Point mutants of a minibinder against a DUF3037 domain protein

Target, a DUF3037 domain-containing protein from Actinomycetes: MSTHLSPSLGFDYALLQAVPRVDRGERINVGALLYCKQADFLAAEIHIDAARLRALDPEVDLTGVTDALEAIRAICAGDPKAGQAGAGTLRSRFGWLTAPRSAVVQTGPVHGGLTADPTAELARLMNRLVR

Starting minibinder: SLVRRFEELLEELRRLHAAIRRAKSKEEREALFEEVFDVWFEYNRAKQLIPYVRDPEERRELRRLAREFERLMGEIAAMYLAQ

Predicted structure:
Amino acid sequence: MSTHLSPSLGFDYALLQAVPRVDRGERINVGALLYCKQADFLAAEIHIDAARLRALDPEVDLTGVTDALEAIRAICAGDPKAGQAGAGTLRSRFGWLTAPRSAVVQTGPVHGGLTADPTAELARLMNRLVR
Amino acid sequence: SLVRRFEELLEELRRLHAAIRRAKSKEEREALFEEVFDVWFEYNRAKQLIPYVRDPEERRELRRLAREFERLMGEIAAMYLAQ
């Protein structure tokens, strides 16, 4: 039985989106990022479908997309290799990750929700919205 | 009103942006960036209400304010990453 009587936890999430040609504005979901303050949780999950990306842009730099996504994961983890971006609180790291930027990997809008389990919620978001 | 909330958030972000540019110490800048994140979280909650605004002119104004806010937020985020 996975049901839990604990109060539901508030969370924020954003999709991670590849934008191979920023000028064209076409995008495909390649991951999800989730923050839950009460659970001290910040994580990203990644899924790249190379065929879909190449269908949008045959010239896409798949290594560049992969590197950008791994940098995001490192920021979530607070890996020292993430530098200044990985040094702050979980809240500040989520803030920077979701801030507007002109880049081949961007976050979509921030959404809120309730969950009993942020790890399971991130997996559900990945299955529903990314895979 | 939601327009007034957006105007207040944008005014606060402008004030924080100017303060960050004038800050003399790392501690002062870090405190100001924390305030920026408070405003960013409030903005994101307010932005989720835009689809429910029925007046087309109000929606148009909200989208204009959102673009202006997000342009400035991107500039501030770049300042943080550069320090």

The site spanned a helical stretch of the target including Arg91, Ser92, Phe94, Gly95, Trp96 and Thr98, the following loop at Ala99 and Pro100, and nearby Tyr35, Gln84 and Val110. The starting binder met it with helices 2 and 3. All structures and effects described here were predicted, and none was measured. Each mutant was compared with the parent, meaning the best design up to that point.

Leu81Val changed a binder residue in helix 3 that only grazed the target's Ala85. Where this mutation was made, predicted affinity climbed, and the mutant became the parent. Val81 packed against both Ala85 and Trp96, while the binder's Met73 reached target Ala99 and its Tyr80 hydrogen-bonded to target Ser92. The shorter, branched side chain probably let the helix settle closer.

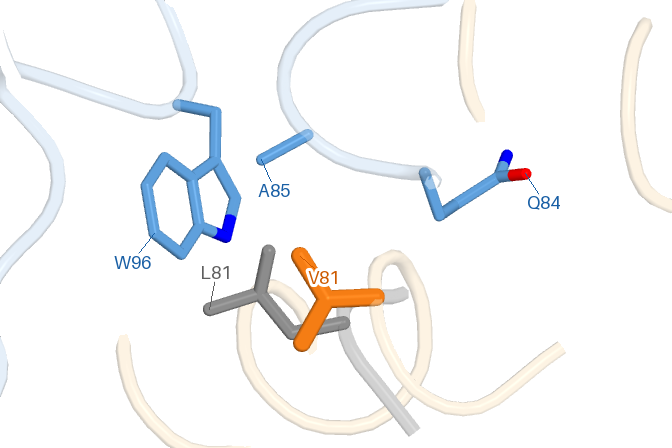
Leu81Val beside target Gln84, Ala85 and Trp96, with the old side chain gray, the new one orange and target residues blue. In every panel, a dashed line is a polar contact in that particular model; the text goes by what most predictions agree on, which may be fewer bonds.

Asn44Ser shortened a helix 2 residue that rested against the target's Val110. With serine swapped in, the design ended up a much weaker binder in the prediction. Ser44 still touched Val110, but the binder's Phe41 traded target Tyr35 for Gly95, and the Tyr80 hydrogen bond disappeared. Asparagine may have helped hold the neighboring side chains in register.

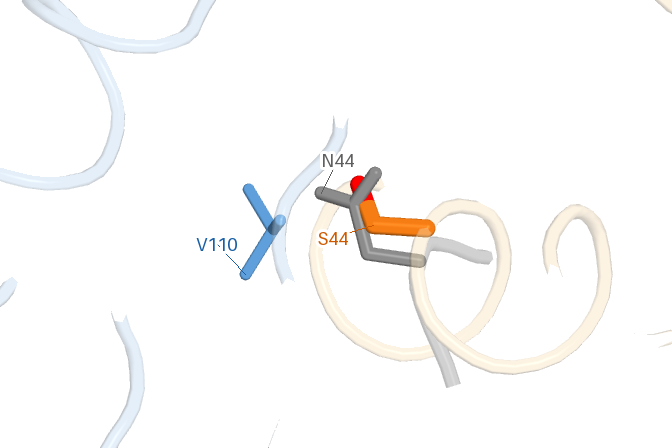
Asn44Ser with target Val110.

Phe41Trp enlarged the helix 2 ring that lay against target Tyr35, Arg91 and Phe94. The prediction suggested it would render the binder far less potent than the parent. Trp41 kept the same partners, and only the distant contact between binder Val81 and target Ala85 was lost. That hardly explained so large a drop, though the bigger ring may have fitted poorly.

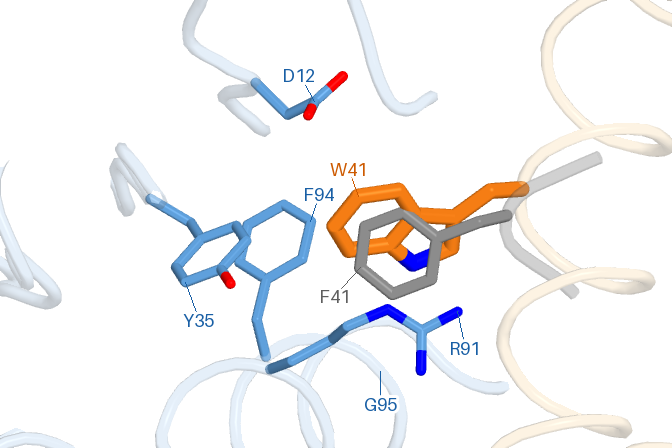
Phe41Trp among target Asp12, Tyr35, Arg91, Phe94 and Gly95.

Gln83Thr altered the binder's last residue, which lay beyond helix 3 and brushed target Gln84. For this mutation, the computed binding verdict was neutral, and the parent stayed. Thr83 made no lasting contact with the target, so the original touch had probably contributed little.

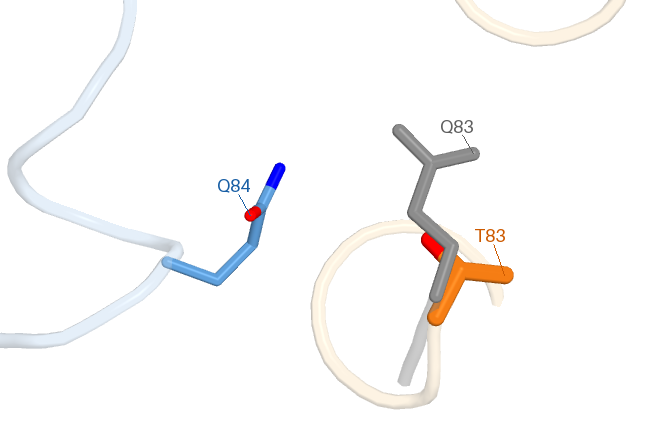
Gln83Thr with target Gln84.

Asn44Gly removed the binder side chain that leaned on target Val110. With this change, predicted affinity fell steeply. Gly44 had no stable contact, and although the binder's Glu34 engaged target Arg91, its Trp40, Phe41 and Met73 lost Gly95, Tyr35 and Ala99, respectively. As with serine, a smaller residue seemed to let the interface shift, and glycine may also have loosened the helix.

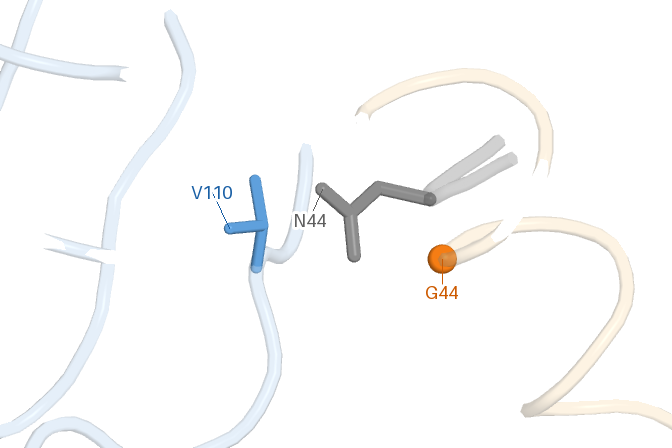
Asn44Gly with target Val110.

Phe41Ile put a branched aliphatic group in place of the binder ring that touched target Tyr35, Arg91 and Phe94. The swap left a weaker predicted binder. Ile41 retained only Arg91, and the Tyr80 hydrogen bond was lost. New hydrogen bonds from binder Glu34 to target Thr89 and Ser92 did not compensate. Isoleucine was hydrophobic but apparently lacked the reach to meet the target's aromatic rings.

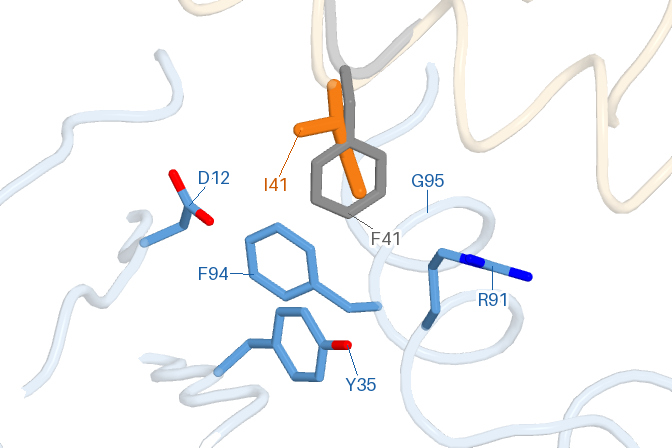
Phe41Ile among target Asp12, Tyr35, Arg91, Phe94 and Gly95.

Gln83Ser placed a small polar residue at the binder's terminus, where glutamine had skimmed target Gln84. In the model it left the binder about as potent as the parent, and it was not kept. Ser83 touched Gln84 just as lightly, again suggesting that little depended on this position.

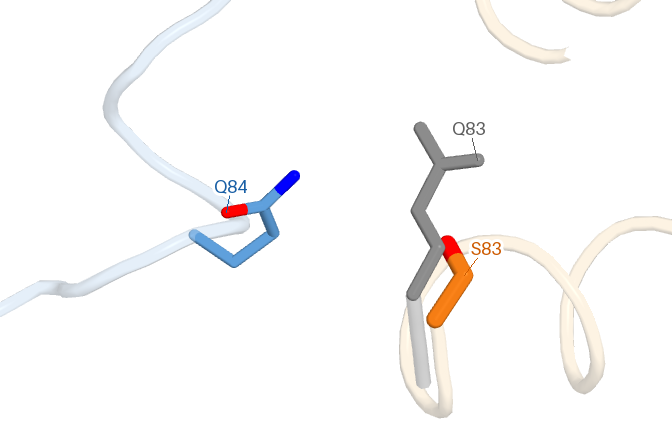
Gln83Ser with target Gln84.

Met73Phe replaced a flexible helix 3 side chain that lay against target Ala99 and Pro100. Here the predicted verdict on binding was strongly unfavorable. Phe73 kept only Ala99, while binder Phe37 lost target Trp96 and binder Trp40 lost Ala99. A rigid ring probably crowded the neighboring aromatics where methionine could bend around them.

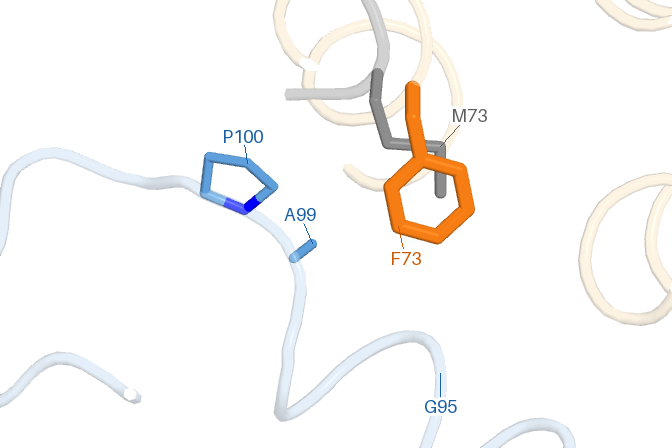
Met73Phe beside target Gly95, Ala99 and Pro100.

Asn44Glu brought a longer, negatively charged side chain to the binder position facing target Val110. Where it was introduced, computed affinity dropped sharply. The complex could not be modelled with confidence, so no new contacts could be assigned. A carboxylate beside a hydrophobic valine may have been costly to bury, but that remained conjecture.

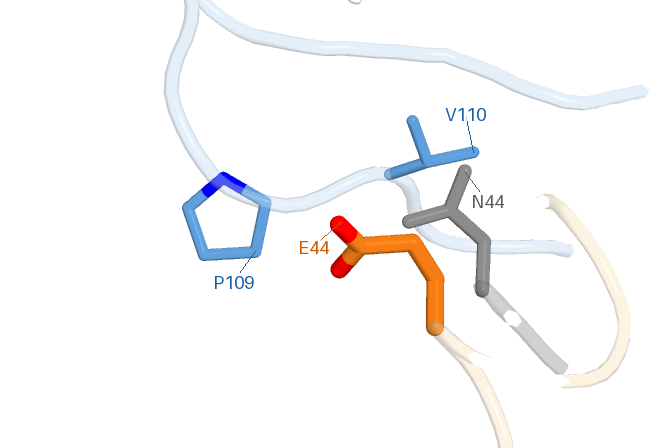
Asn44Glu beside target Pro109 and Val110.

Phe41Asn exchanged the binder ring lying on target Tyr35, Arg91 and Phe94 for a small amide. With asparagine in place, the design was predicted to bind much more weakly. Asn41 made only glancing contact with Arg91, and the Tyr80 hydrogen bond went, although binder Glu34 gained polar contacts with target Arg91 and Ser92. These evidently could not replace the aromatic packing.

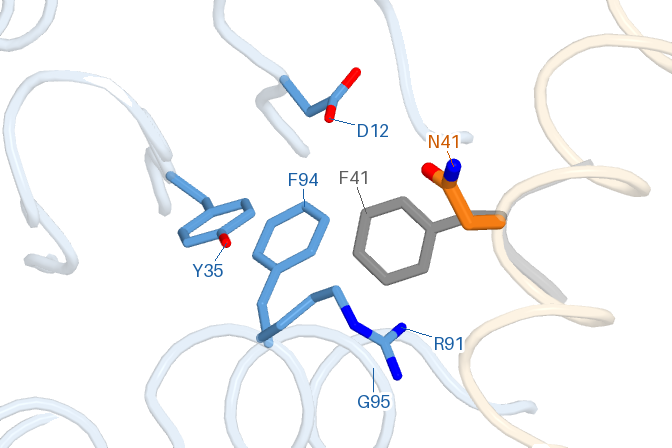
Phe41Asn among target Asp12, Tyr35, Arg91, Phe94 and Gly95.

Ala78Pro changed a residue late in the binder's helix 3 that had no steady hold on the target. The calculation indicated that it could make the binder more potent, and this mutant, carrying Val81 as well, became the parent. Pro78 stayed clear of the target too, so contacts did not explain the gain. Proline usually disrupts helices, but here it may have bent or restrained the helix end usefully.

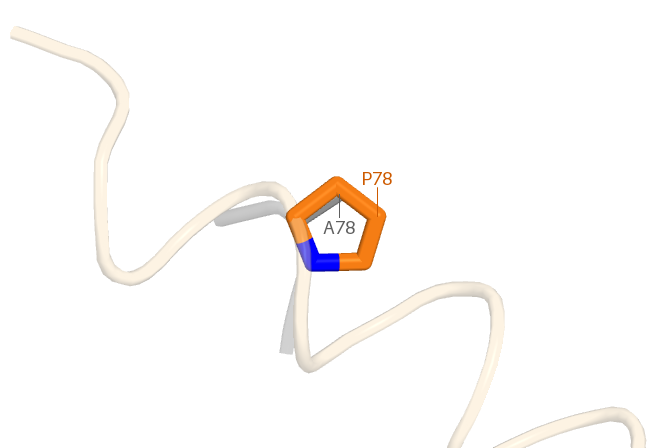
Ala78Pro, with no target residue close enough to be drawn.

Phe41Arg put a positive charge where the binder's ring met target Tyr35, Arg91 and Phe94. The modelled binding verdict was heavily unfavorable. Arg41 gave up those partners and only grazed target Asp12. The parent's salt bridge from Arg45 to Asp12 was lost, as was its hydrogen bond from Trp40 to the target's Gly95 backbone. A flexible cation probably suited neither the aromatic patch nor the neighboring Arg91.

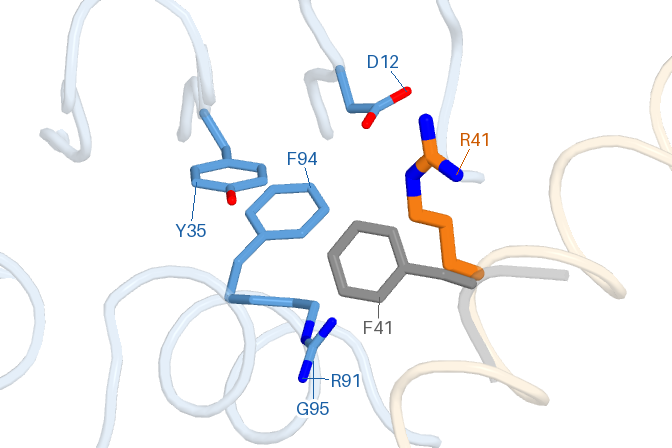
Phe41Arg among target Asp12, Tyr35, Arg91, Phe94 and Gly95.

Gln48Phe changed a helix 2 residue in light contact with target Val110, His111 and Gly112. With this mutation, predicted affinity declined. Phe48 merely brushed His111. The ring seemingly found no pocket at this edge of the site, where a polar side chain could remain comfortably in water.

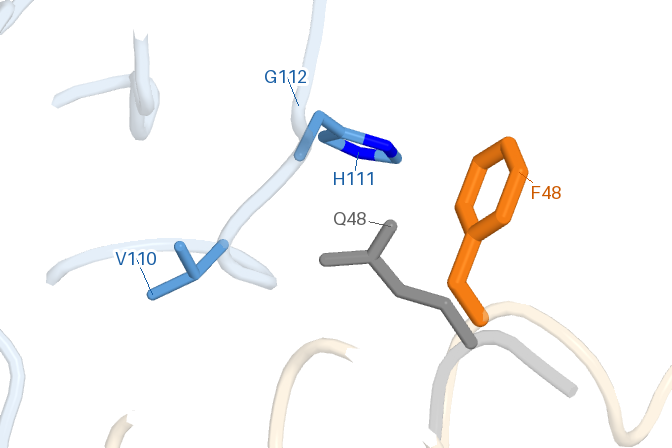
Gln48Phe beside target Val110, His111 and Gly112.

Met73Val shortened the binder side chain resting on target Ala99 and Pro100. Swapping in valine produced a far weaker binder in the model. Val73 kept both partners, and only the hydrogen bond from binder Trp40 to the Gly95 backbone was lost, which explained little. Together with the phenylalanine result, this suggested that methionine's length and flexibility mattered beyond simple hydrophobicity.

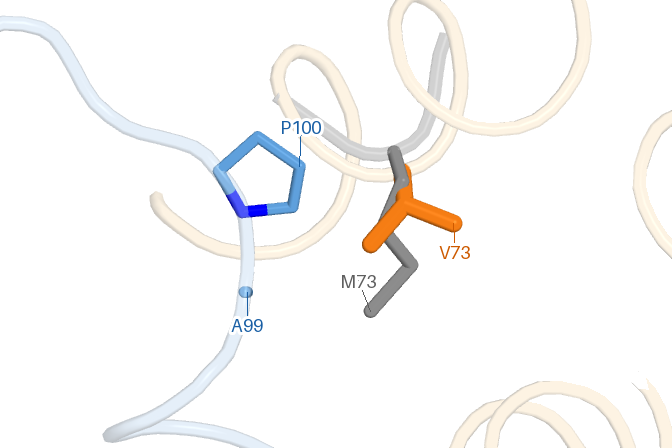
Met73Val beside target Ala99 and Pro100.

Arg21Lys exchanged basic residues in the binder's helix 1, at a position without lasting target contact. It was predicted to leave potency about level with the parent's, and was not carried forward. Lys21 also stayed off the target. The Trp40 bond to the Gly95 backbone disappeared here too, so its loss alone was unlikely to account for the drops in other mutants.

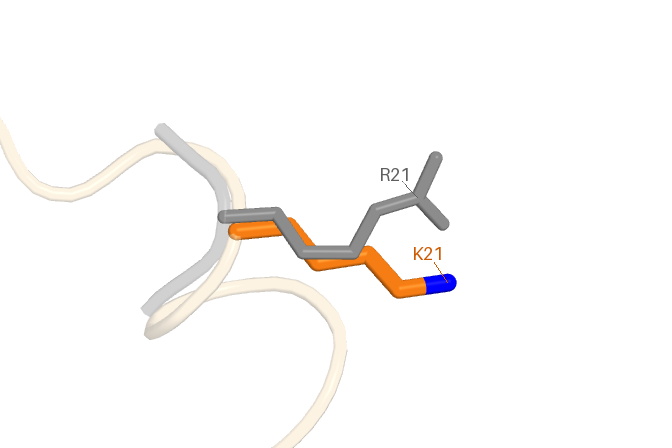
Arg21Lys, with no target residue near enough to be shown.

Asp38Tyr replaced a helix 2 carboxylate that formed a salt bridge with target Arg91. For this change, the computed binding verdict was unfavorable. Tyr38 packed against Arg91 instead, and binder Phe41 picked up target Asp12, but binder Glu70 and Met73 lost Pro100 and Ala99, respectively. Arg91 appeared better served by an opposite charge than by a ring.

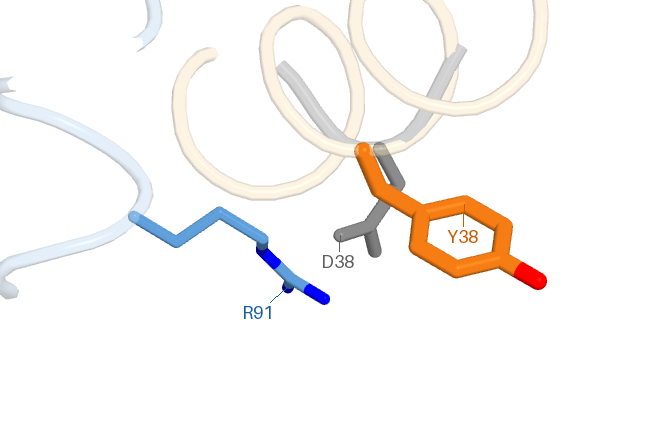
Asp38Tyr with target Arg91.

Met73Phe was tried again, now in the parent containing Pro78, where the methionine still lay on target Ala99 and Pro100. Predicted affinity once more fell steeply. Phe73 kept both partners this time, but binder Trp40 lost Ala99 and its bond to the Gly95 backbone. The disturbance of Trp40 in both backgrounds supported the idea that the ring crowded it.

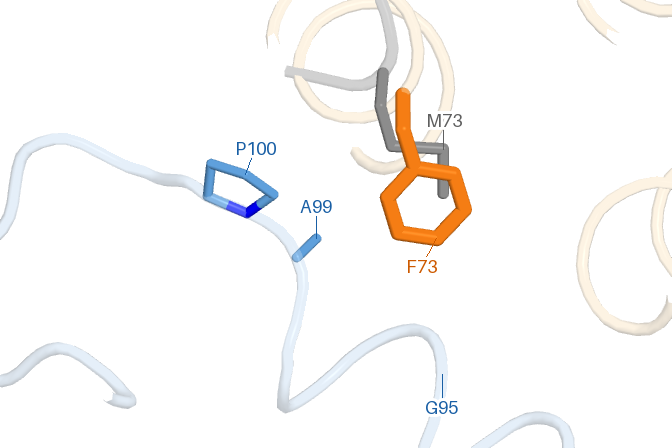
Met73Phe beside target Gly95, Ala99 and Pro100.

The best design overall was Ala78Pro/Leu81Val, which had a confidently modelled interface and was predicted to bind far better than the start.

Final minibinder: SLVRRFEELLEELRRLHAAIRRAKSKEEREALFEEVFDVWFEYNRAKQLIPYVRDPEERRELRRLAREFERLMGEIAPMYVAQ

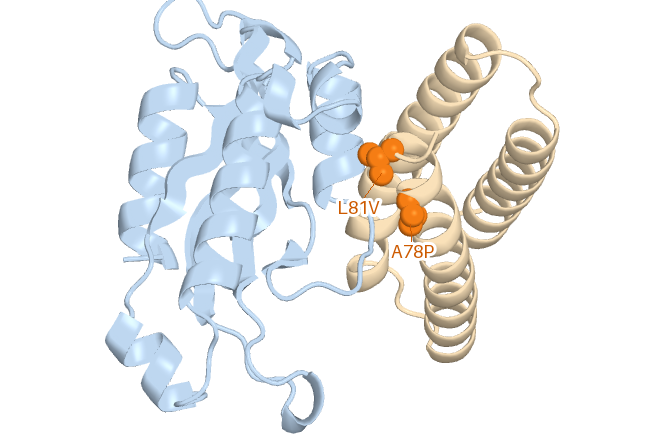
The final complex, with the target pale blue, the binder pale orange and the side chains that differ from the start as orange spheres.

The predictions favored a hydrophobic center with closely matched shapes. At binder position 41, phenylalanine suited target Tyr35, Arg91 and Phe94 better than the larger, aliphatic, polar or charged alternatives tried. Position 73 favored flexible methionine against Ala99 and Pro100, position 44 asparagine against Val110, and position 81 compact valine against Ala85 and Trp96. Binder Phe37, Trp40 and Tyr80 completed the packing around target Gly95 and Trp96, with Trp40 also hydrogen-bonding to Thr98, although they were never varied.

At the margins, the models favored an acid at binder position 38 opposite target Arg91, and showed an untested salt bridge from binder Arg45 to target Asp12. Proline was preferred to alanine at 78 for reasons that remained unclear, while positions 21 and 83 tolerated the polar changes tried. The predictions argued against aromatic rings at 38, 48 and 73, against shortening 73, and against shrinking 44 or making it acidic.